# Mutations in a nanobody against a Bacillales nucleotidyltransferase

Target, a nucleotidyltransferase from Bacillales: MLLDEIEKDKDNILDIFDRYGASNVRIMGSVSKREETELSDIDFVVTLYKLPDGKSDLVRYMGLLKDLESYFKRNIDLADEEQICTMYRKALSEAYHLER

Starting nanobody, numbered sequentially along the chain: QVQLVESGGGSVQAGGSLRLSCAASGRIDSNYFVAWFRQAPGKERENVAVITLRYGLTYYAESVKGRFTISRDNAKNTVYLQMNSLKPEDTAVYYCAAGTKSNRGDTIEGRFPYWGQGTQVTVSS

Computed backbone of the complex, before any changes:
């Protein structure tokens, strides 16, 4: 299952998030429940923090999204925890936490 | 197969406000990103704002953050750009663009296969 593959390579995966100032990486949706198919998106939720590189949040979000898509070769749903509305609270409470 | 039409452009004095609209002819569902780009004369086109339709996430270029707000009216299949505290350097043709998670490219622009024709915004000092 994809979670097992992600855990095997988590240091490299978390390095992608670190490059863009994204921490507290969580996985939601079918992947977190081990119910994914080969067509399923990977749903990530992160906390975005400022980097001293001067890049805007737009450039960082779009860049992170691109690098995750390139790494996983799958559709990625990438969410910023601060912007997720309350209707997703249950899904977030069931999230899989990806930690070093 | 998605057509986008911008409206709401015009002339305004510095410090003023305008609201741009982007009406979509086809259904834009949760798999879509909608973005506003702008191009000033003699400059490269730049992405100023993006809204994701799954979670309603919004992101802005630093030059417009705090002044511009991108939003969506789900009932009208329309995305807006509210532009406040306008400056002469905001003068440009503004384009609405749309793409899906399956539209992947090497550049930000490359993710958006569908574009409107643009609407002129002119900010005089």

All structures were computed models of the nanobody with its target, and all outcomes were predictions drawn from them rather than measurements.

## CDR3 and CDR2

The first step put alanine in place of binder Gly99, a CDR3 residue with no steady target contact. Predicted binding was stronger, and the variant became the working design. Ala99 made no steady contact either, but binder Arg104 gained a salt bridge to target Glu69, suggesting an indirect effect on loop shape.

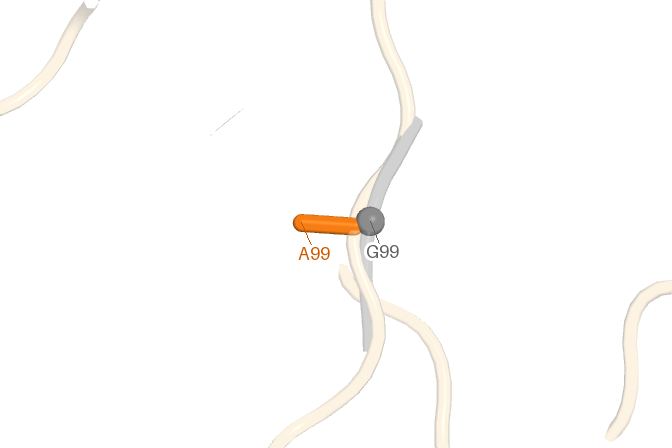
Alanine in place of Gly99, with no target residue near enough to draw; close-ups show old side chains gray, new ones orange and target residues blue. The close-ups each come from a single predicted structure, whose polar contacts are dashed; only those that persist from model to model count as bonds in the text.

Next came asparagine in place of binder Leu57, which lay against target Tyr61, Ala79 and Gln83. Predicted binding was essentially unchanged, and the mutation was not kept. This CDR2 position lost Tyr61 but hydrogen-bonded to the backbone of target Asp80 and Gln83, apparently an even trade.

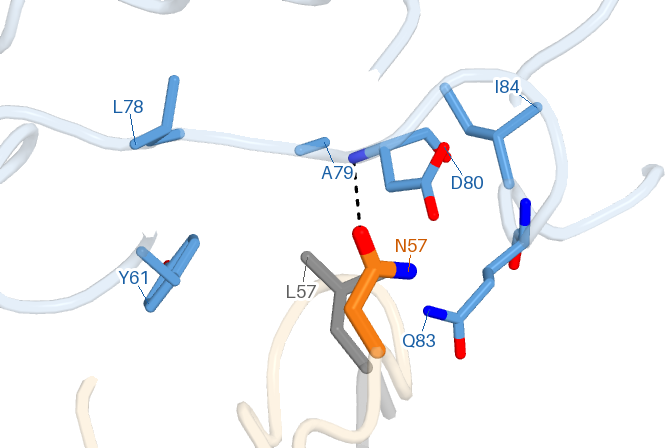
Asparagine in place of Leu57, with target Tyr61, Ala79, Asp80 and Gln83.

Tyrosine was tried in place of binder Arg111, a CDR3 residue that touched Met62 and paired with Glu69 on a target helix. The modelled interface deteriorated sharply. Tyr111 kept Met62 but could not form the salt bridge, and binder Arg104 lost its hydrogen bonds, suggesting that the arginines worked together.

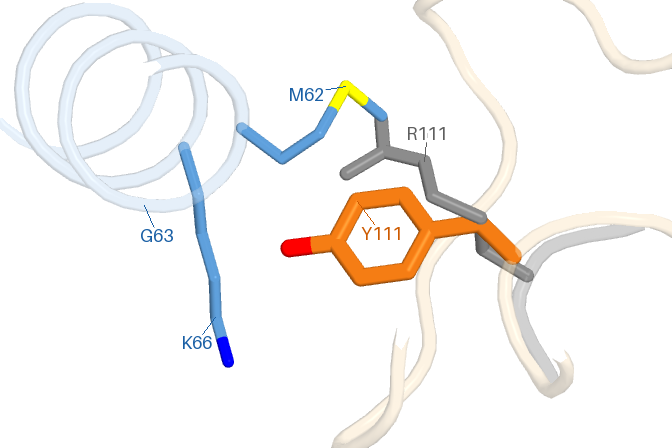
Tyrosine in place of Arg111, with the old binder laid onto the new pose beside target Met62, Gly63 and Lys66.

The binder then received arginine in place of Tyr55 in CDR2 and threonine in place of Ser102 in CDR3. The tyrosine had contacted target Ala79 and Tyr88, and the serine had hydrogen-bonded to target Asn75. The variant ranked far lower. It could not be placed reliably on the target, leaving the cause unresolved.

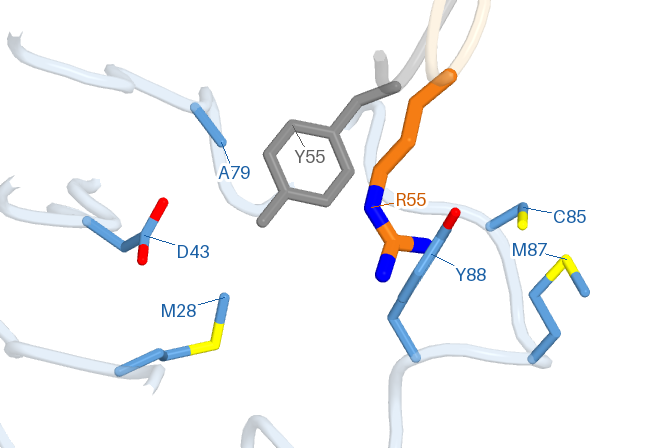
Arginine in place of Tyr55, laid onto the earlier design's pose near target Met28, Asp43, Ala79 and Tyr88.

In CDR3, lysine in place of Arg104 accompanied phenylalanine in place of Gly105. The arginine had bonded to target Glu69, Asn75 and the Arg74 backbone, while the glycine grazed target Lys66. Predicted binding was much weaker. Phe105 formed a backbone hydrogen bond to Lys66, but Lys104 lost the arginine's network and sat near target Lys73, where like charges probably repelled.

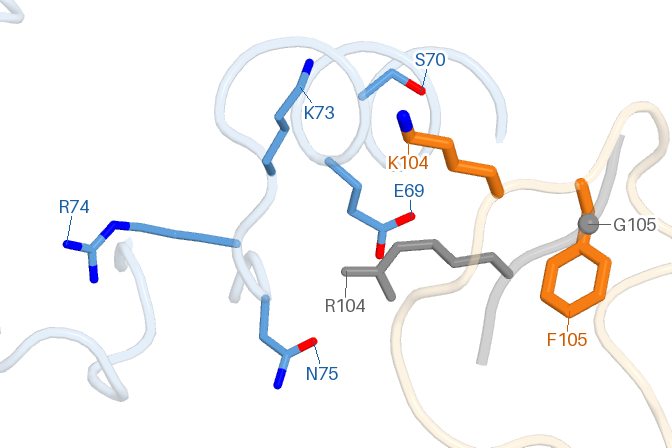
Lysine in place of Arg104 and phenylalanine in place of Gly105, with target Glu69, Lys73, Arg74 and Asn75.

One step combined leucine in place of binder Arg54, histidine in place of Tyr59 and glutamate in place of Gly105. In CDR2, Arg54 had paired with target Asp77, and Tyr59 had rested on target Asp57, Leu58 and Tyr61; Gly105 made little contact. The combination was predicted to impair binding severely. No dependable pose emerged to explain why.

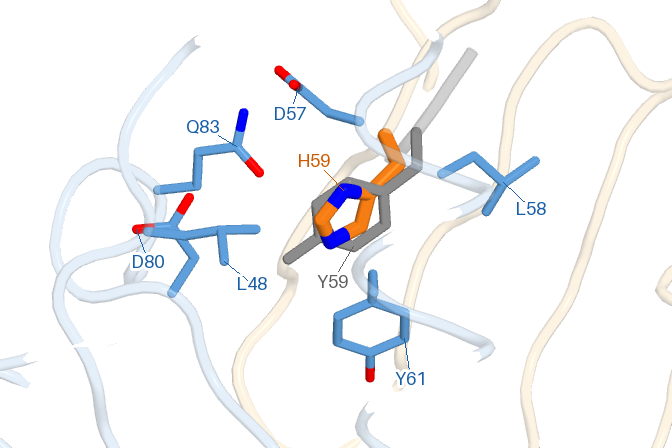
Histidine in place of Tyr59, with target Asp57, Leu58 and Tyr61.

The same CDR2 contacts were altered with glutamine in place of Arg54 and asparagine in place of Tyr59. This variant ranked far lower. Its placement was also uncertain, so the loss of a charge and a broad aromatic ring was only a plausible cause.

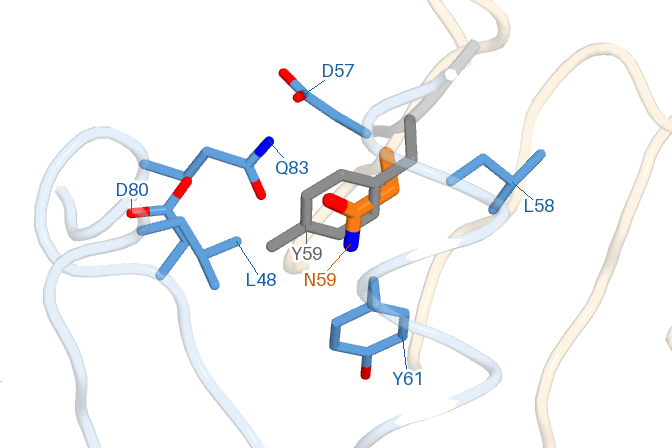
Asparagine in place of Tyr59, with target Leu48, Asp57, Leu58 and Tyr61.

## CDR1 and its neighbouring loops

Aspartate in place of binder Phe33 came with valine in place of Thr52 and lysine in place of Arg104. The original residues had touched target Leu65, Tyr61 and the Glu69 region, respectively. The modelled interface deteriorated. Val52 retained Tyr61, but Asp33 made no steady contact and Lys104 lacked the Glu69 salt bridge; either loss could have contributed.

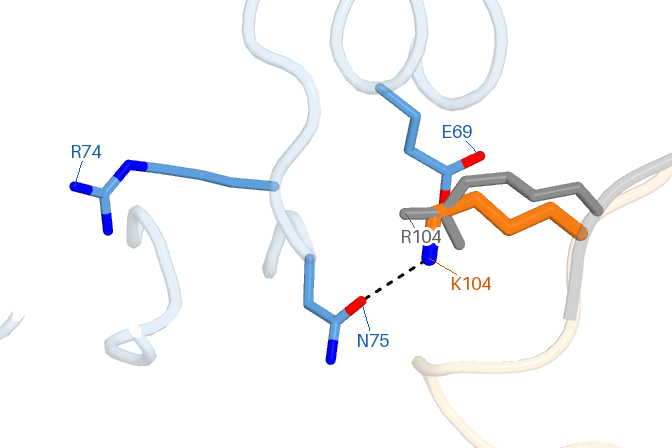
Lysine in place of Arg104, with target Glu69, Arg74 and Asn75.

Aspartate in place of binder Phe33, beside target Leu65, was then paired with tryptophan in place of Tyr55, beside target Ala79 and Tyr88. Predicted binding was weaker. Trp55 kept both contacts and hydrogen-bonded to target Asp77, whereas Asp33 again lost Leu65. A carboxylate probably suited that hydrophobic spot poorly, although it was never tested alone.

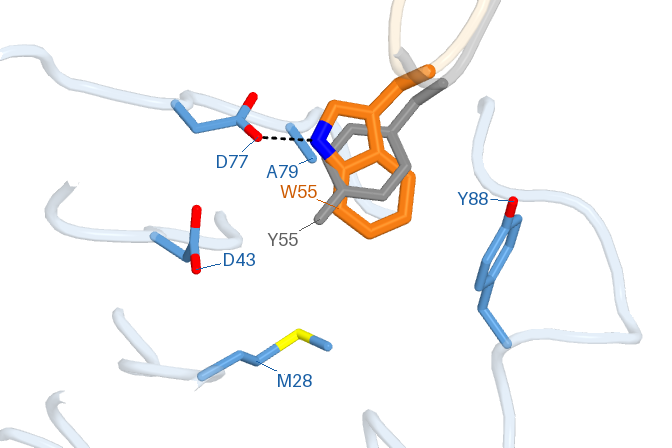
Tryptophan in place of Tyr55, with target Asp77, Ala79 and Tyr88.

## The contact surfaces of CDR2 and CDR3

The following step put aspartate in place of binder Gly56, which skimmed target Gln83, and tyrosine in place of Arg104, the partner of target Glu69, Arg74 and Asn75. The pair was predicted to impair binding. Asp56 stayed peripheral, and Tyr104 touched Glu69 without the arginine's polar bonds, a likely cost.

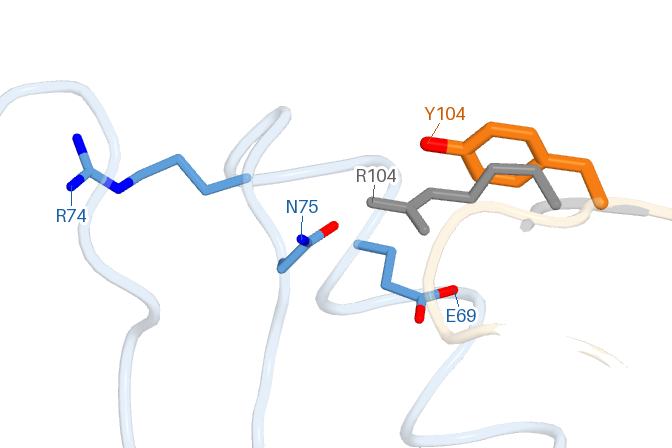
Tyrosine in place of Arg104, with target Glu69, Arg74 and Asn75.

Serine was introduced in place of binder Tyr55, which met target Ala79 and Tyr88. The variant ranked lower. Ser55 scarcely reached Tyr88, and binder Leu57 lost target Tyr61, suggesting that a hydroxyl could not substitute for the ring's bulk and reach.

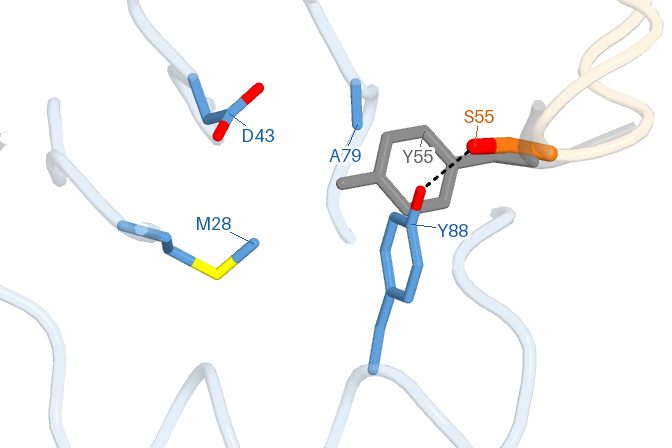
Serine in place of Tyr55, with target Met28, Asp43, Ala79 and Tyr88.

Lysine in place of binder Arg54, the partner of target Asp77, was combined with asparagine in place of Leu57, which contacted target Tyr61, Ala79 and Gln83. The modelled interface improved, and both mutations entered the working design. Lys54 formed salt bridges with both Asp43 and Asp77 on the target's strands, Asn57 hydrogen-bonded to the backbone of target Asp80, and binder Tyr55 gained contacts with target Met28 and Asp43. Since Asn57 alone had been neutral, the gain probably came from lysine engaging the acidic pair, by itself or with the asparagine's help.

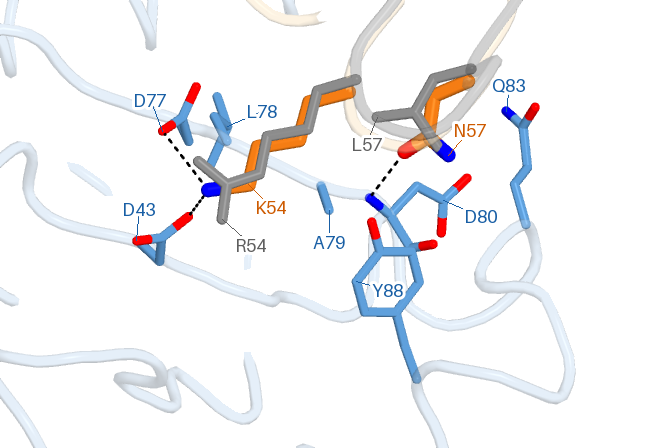
Lysine in place of Arg54 and asparagine in place of Leu57, with target Asp43, Asp77, Asp80 and Gln83.

Asparagine was next tried in place of binder Arg111, which touched target Met62 and Leu65 and paired with Glu69. Predicted binding was far weaker. The short, neutral side chain only brushed Met62, and binder Arg104 lost bonds to target Glu69 and Asn75, again pointing to coupled arginines.

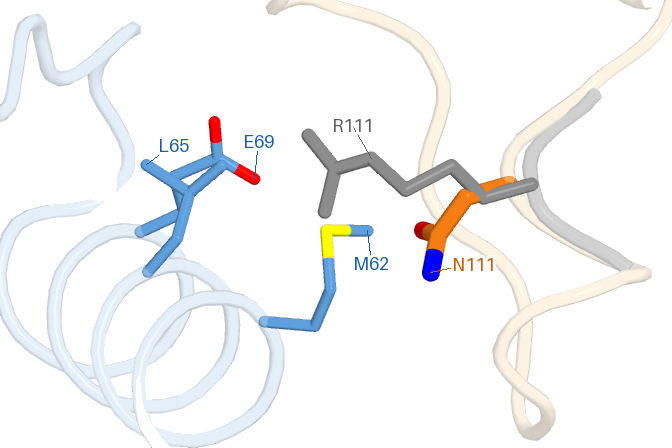
Asparagine in place of Arg111, with target Met62, Leu65 and Glu69.

The binder then took glycine in place of Leu53, isoleucine in place of Gly56 and asparagine in place of Thr100. Gly56 had grazed target Gln83, and the others had no steady contact. The set was predicted to improve binding and was carried forward. The contacts did not explain this: the new residues remained peripheral, and binder Lys54 even lost its salt bridge to target Asp77.

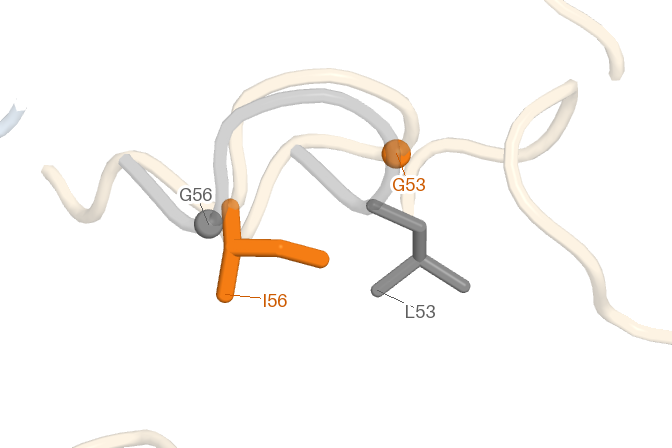
Isoleucine in place of Gly56 and glycine in place of Leu53, with no target residue near enough to draw.

## Contacts across the target's helices and strands

Tyrosine in place of binder Phe33 was tested with glycine in place of Asn57 and valine in place of Thr58. Phe33 had touched target Leu65, while Asn57 and Thr58 had hydrogen-bonded to target Asp80 and Gln83, respectively. The variant ranked lower. Tyr33 bonded to target Glu69, but the binder shifted and lost its bonds to target Asp43, Asp80 and Gln83, which probably outweighed that gain.

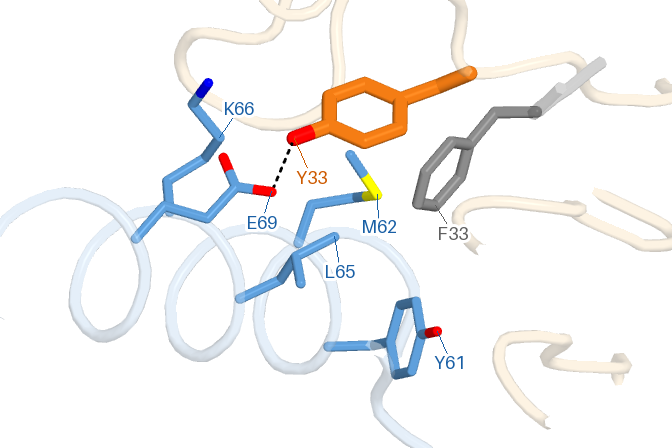
Tyrosine in place of Phe33, with target Met62, Leu65, Lys66 and Glu69.

Another step put tryptophan in place of binder Phe33, valine in place of Thr52 and serine in place of Tyr59. The first two had contacted target Leu65 and Tyr61, and Tyr59 had covered target Leu48, Asp57, Leu58 and Tyr61. Predicted binding was weaker. Trp33 added target Met62 and Val52 kept Tyr61, but Ser59 reached only Leu58, so lost aromatic packing was a possible cause.

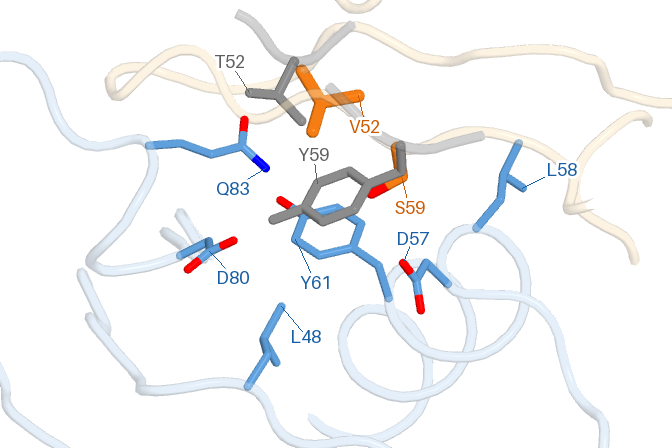
Serine in place of Tyr59 and valine in place of Thr52, with target Leu48, Asp57, Leu58 and Tyr61.

Isoleucine in place of binder Asn57, which bonded to the backbone of target Asp80, accompanied threonine in place of Lys101, which paired with target Asp41 and Asp77. The modelled interface deteriorated. Ile57 lay against target Ala79 and Gln83 without the hydrogen bond, and Thr101 made only glancing contacts. The missing salt bridges may have mattered, but neither mutation was isolated.

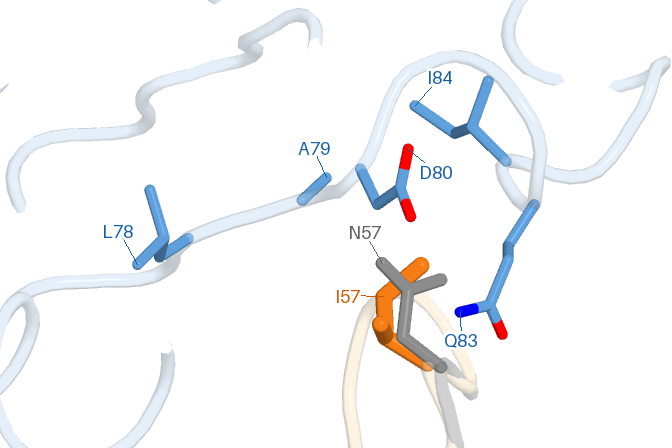
Isoleucine in place of Asn57, with target Ala79, Asp80 and Gln83.

Glutamine was placed alone in place of binder Arg111, the partner of target Met62 and Glu69. It was predicted to impair binding greatly. Gln111 hardly reached the target, and binder Arg104 lost its hydrogen bonds to target Arg74 and Asn75, consistent with a need for a long, positive side chain at 111.

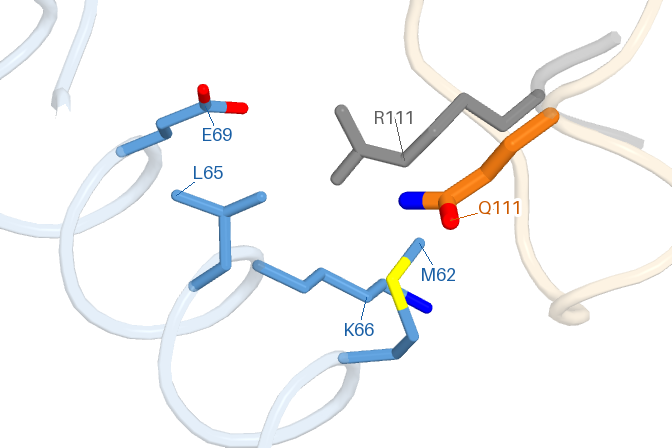
Glutamine in place of Arg111, with target Met62, Leu65, Lys66 and Glu69.

Tryptophan in place of binder Tyr55 was combined with proline in place of Ile56 and glutamine in place of Arg111. Tyr55 had nestled among target Met28, Asp77, Ala79, Ile84 and Tyr88 and bonded to Asp43; Ile56 had skimmed target Gln83, and Arg111 had engaged target Met62 and Glu69. The variant ranked far lower. Trp55 kept most of the packing and Pro56 stayed peripheral, but the Asp43 hydrogen bond and salt bridges to target Glu69, Asp41 and Asp57 disappeared. Judging from the preceding step, Gln111 could have accounted for much of the decline.

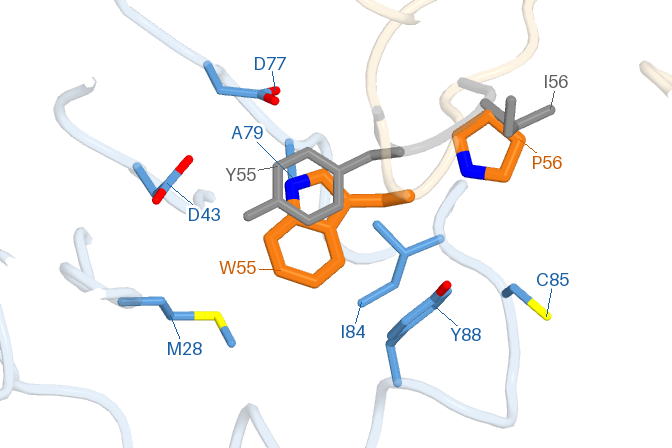
Tryptophan in place of Tyr55 and proline in place of Ile56, with target Met28, Asp43, Ala79, Ile84 and Tyr88.

## The whole interface

The best design carried Gly53, Lys54, Ile56, Asn57, Ala99 and Asn100. It ranked far higher than the starting nanobody, and its interface was modelled with confidence.

Final sequence: QVQLVESGGGSVQAGGSLRLSCAASGRIDSNYFVAWFRQAPGKERENVAVITGKYINTYYAESVKGRFTISRDNAKNTVYLQMNSLKPEDTAVYYCAAANKSNRGDTIEGRFPYWGQGTQVTVSS

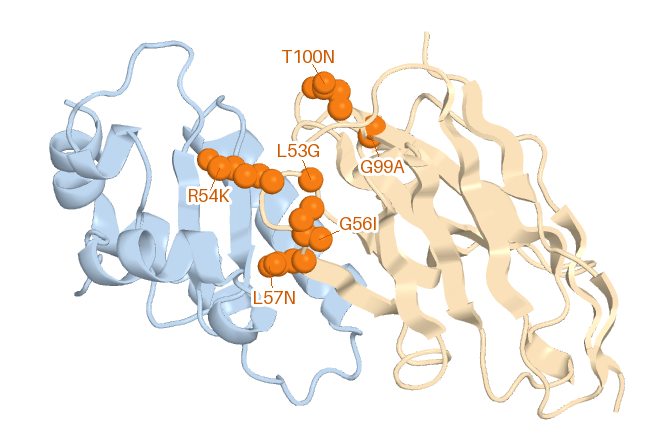
The final complex, with the target pale blue, the binder pale orange and side chains that differ from the start as orange spheres.

The predictions favored positive binder side chains at two acidic target sites: Lys54 and Lys101 facing the Asp41, Asp43 and Asp77 cluster, and Arg104 and Arg111 facing Glu69. Evidence was clearest for Arg111, where every neutral replacement tried greatly weakened predicted binding.

They also favored aromatic packing, with binder Tyr55 among target Met28, Ala79, Ile84 and Tyr88, binder Tyr59 against target Leu58 and Tyr61, and binder Phe33 on target Leu65. Of these, only Tyr55 was mutated alone. Small polar residues suited binder positions 57 and 58, bonding to target Asp80 and Gln83, although Asn57 brought no predicted gain by itself.

The predictions argued against neutralizing those positive charges, replacing Arg104, or exchanging the aromatic rings for small or acidic side chains, though much of this rested on combined mutations. Positions with little direct contact, such as binder 99, offered room for predicted gains.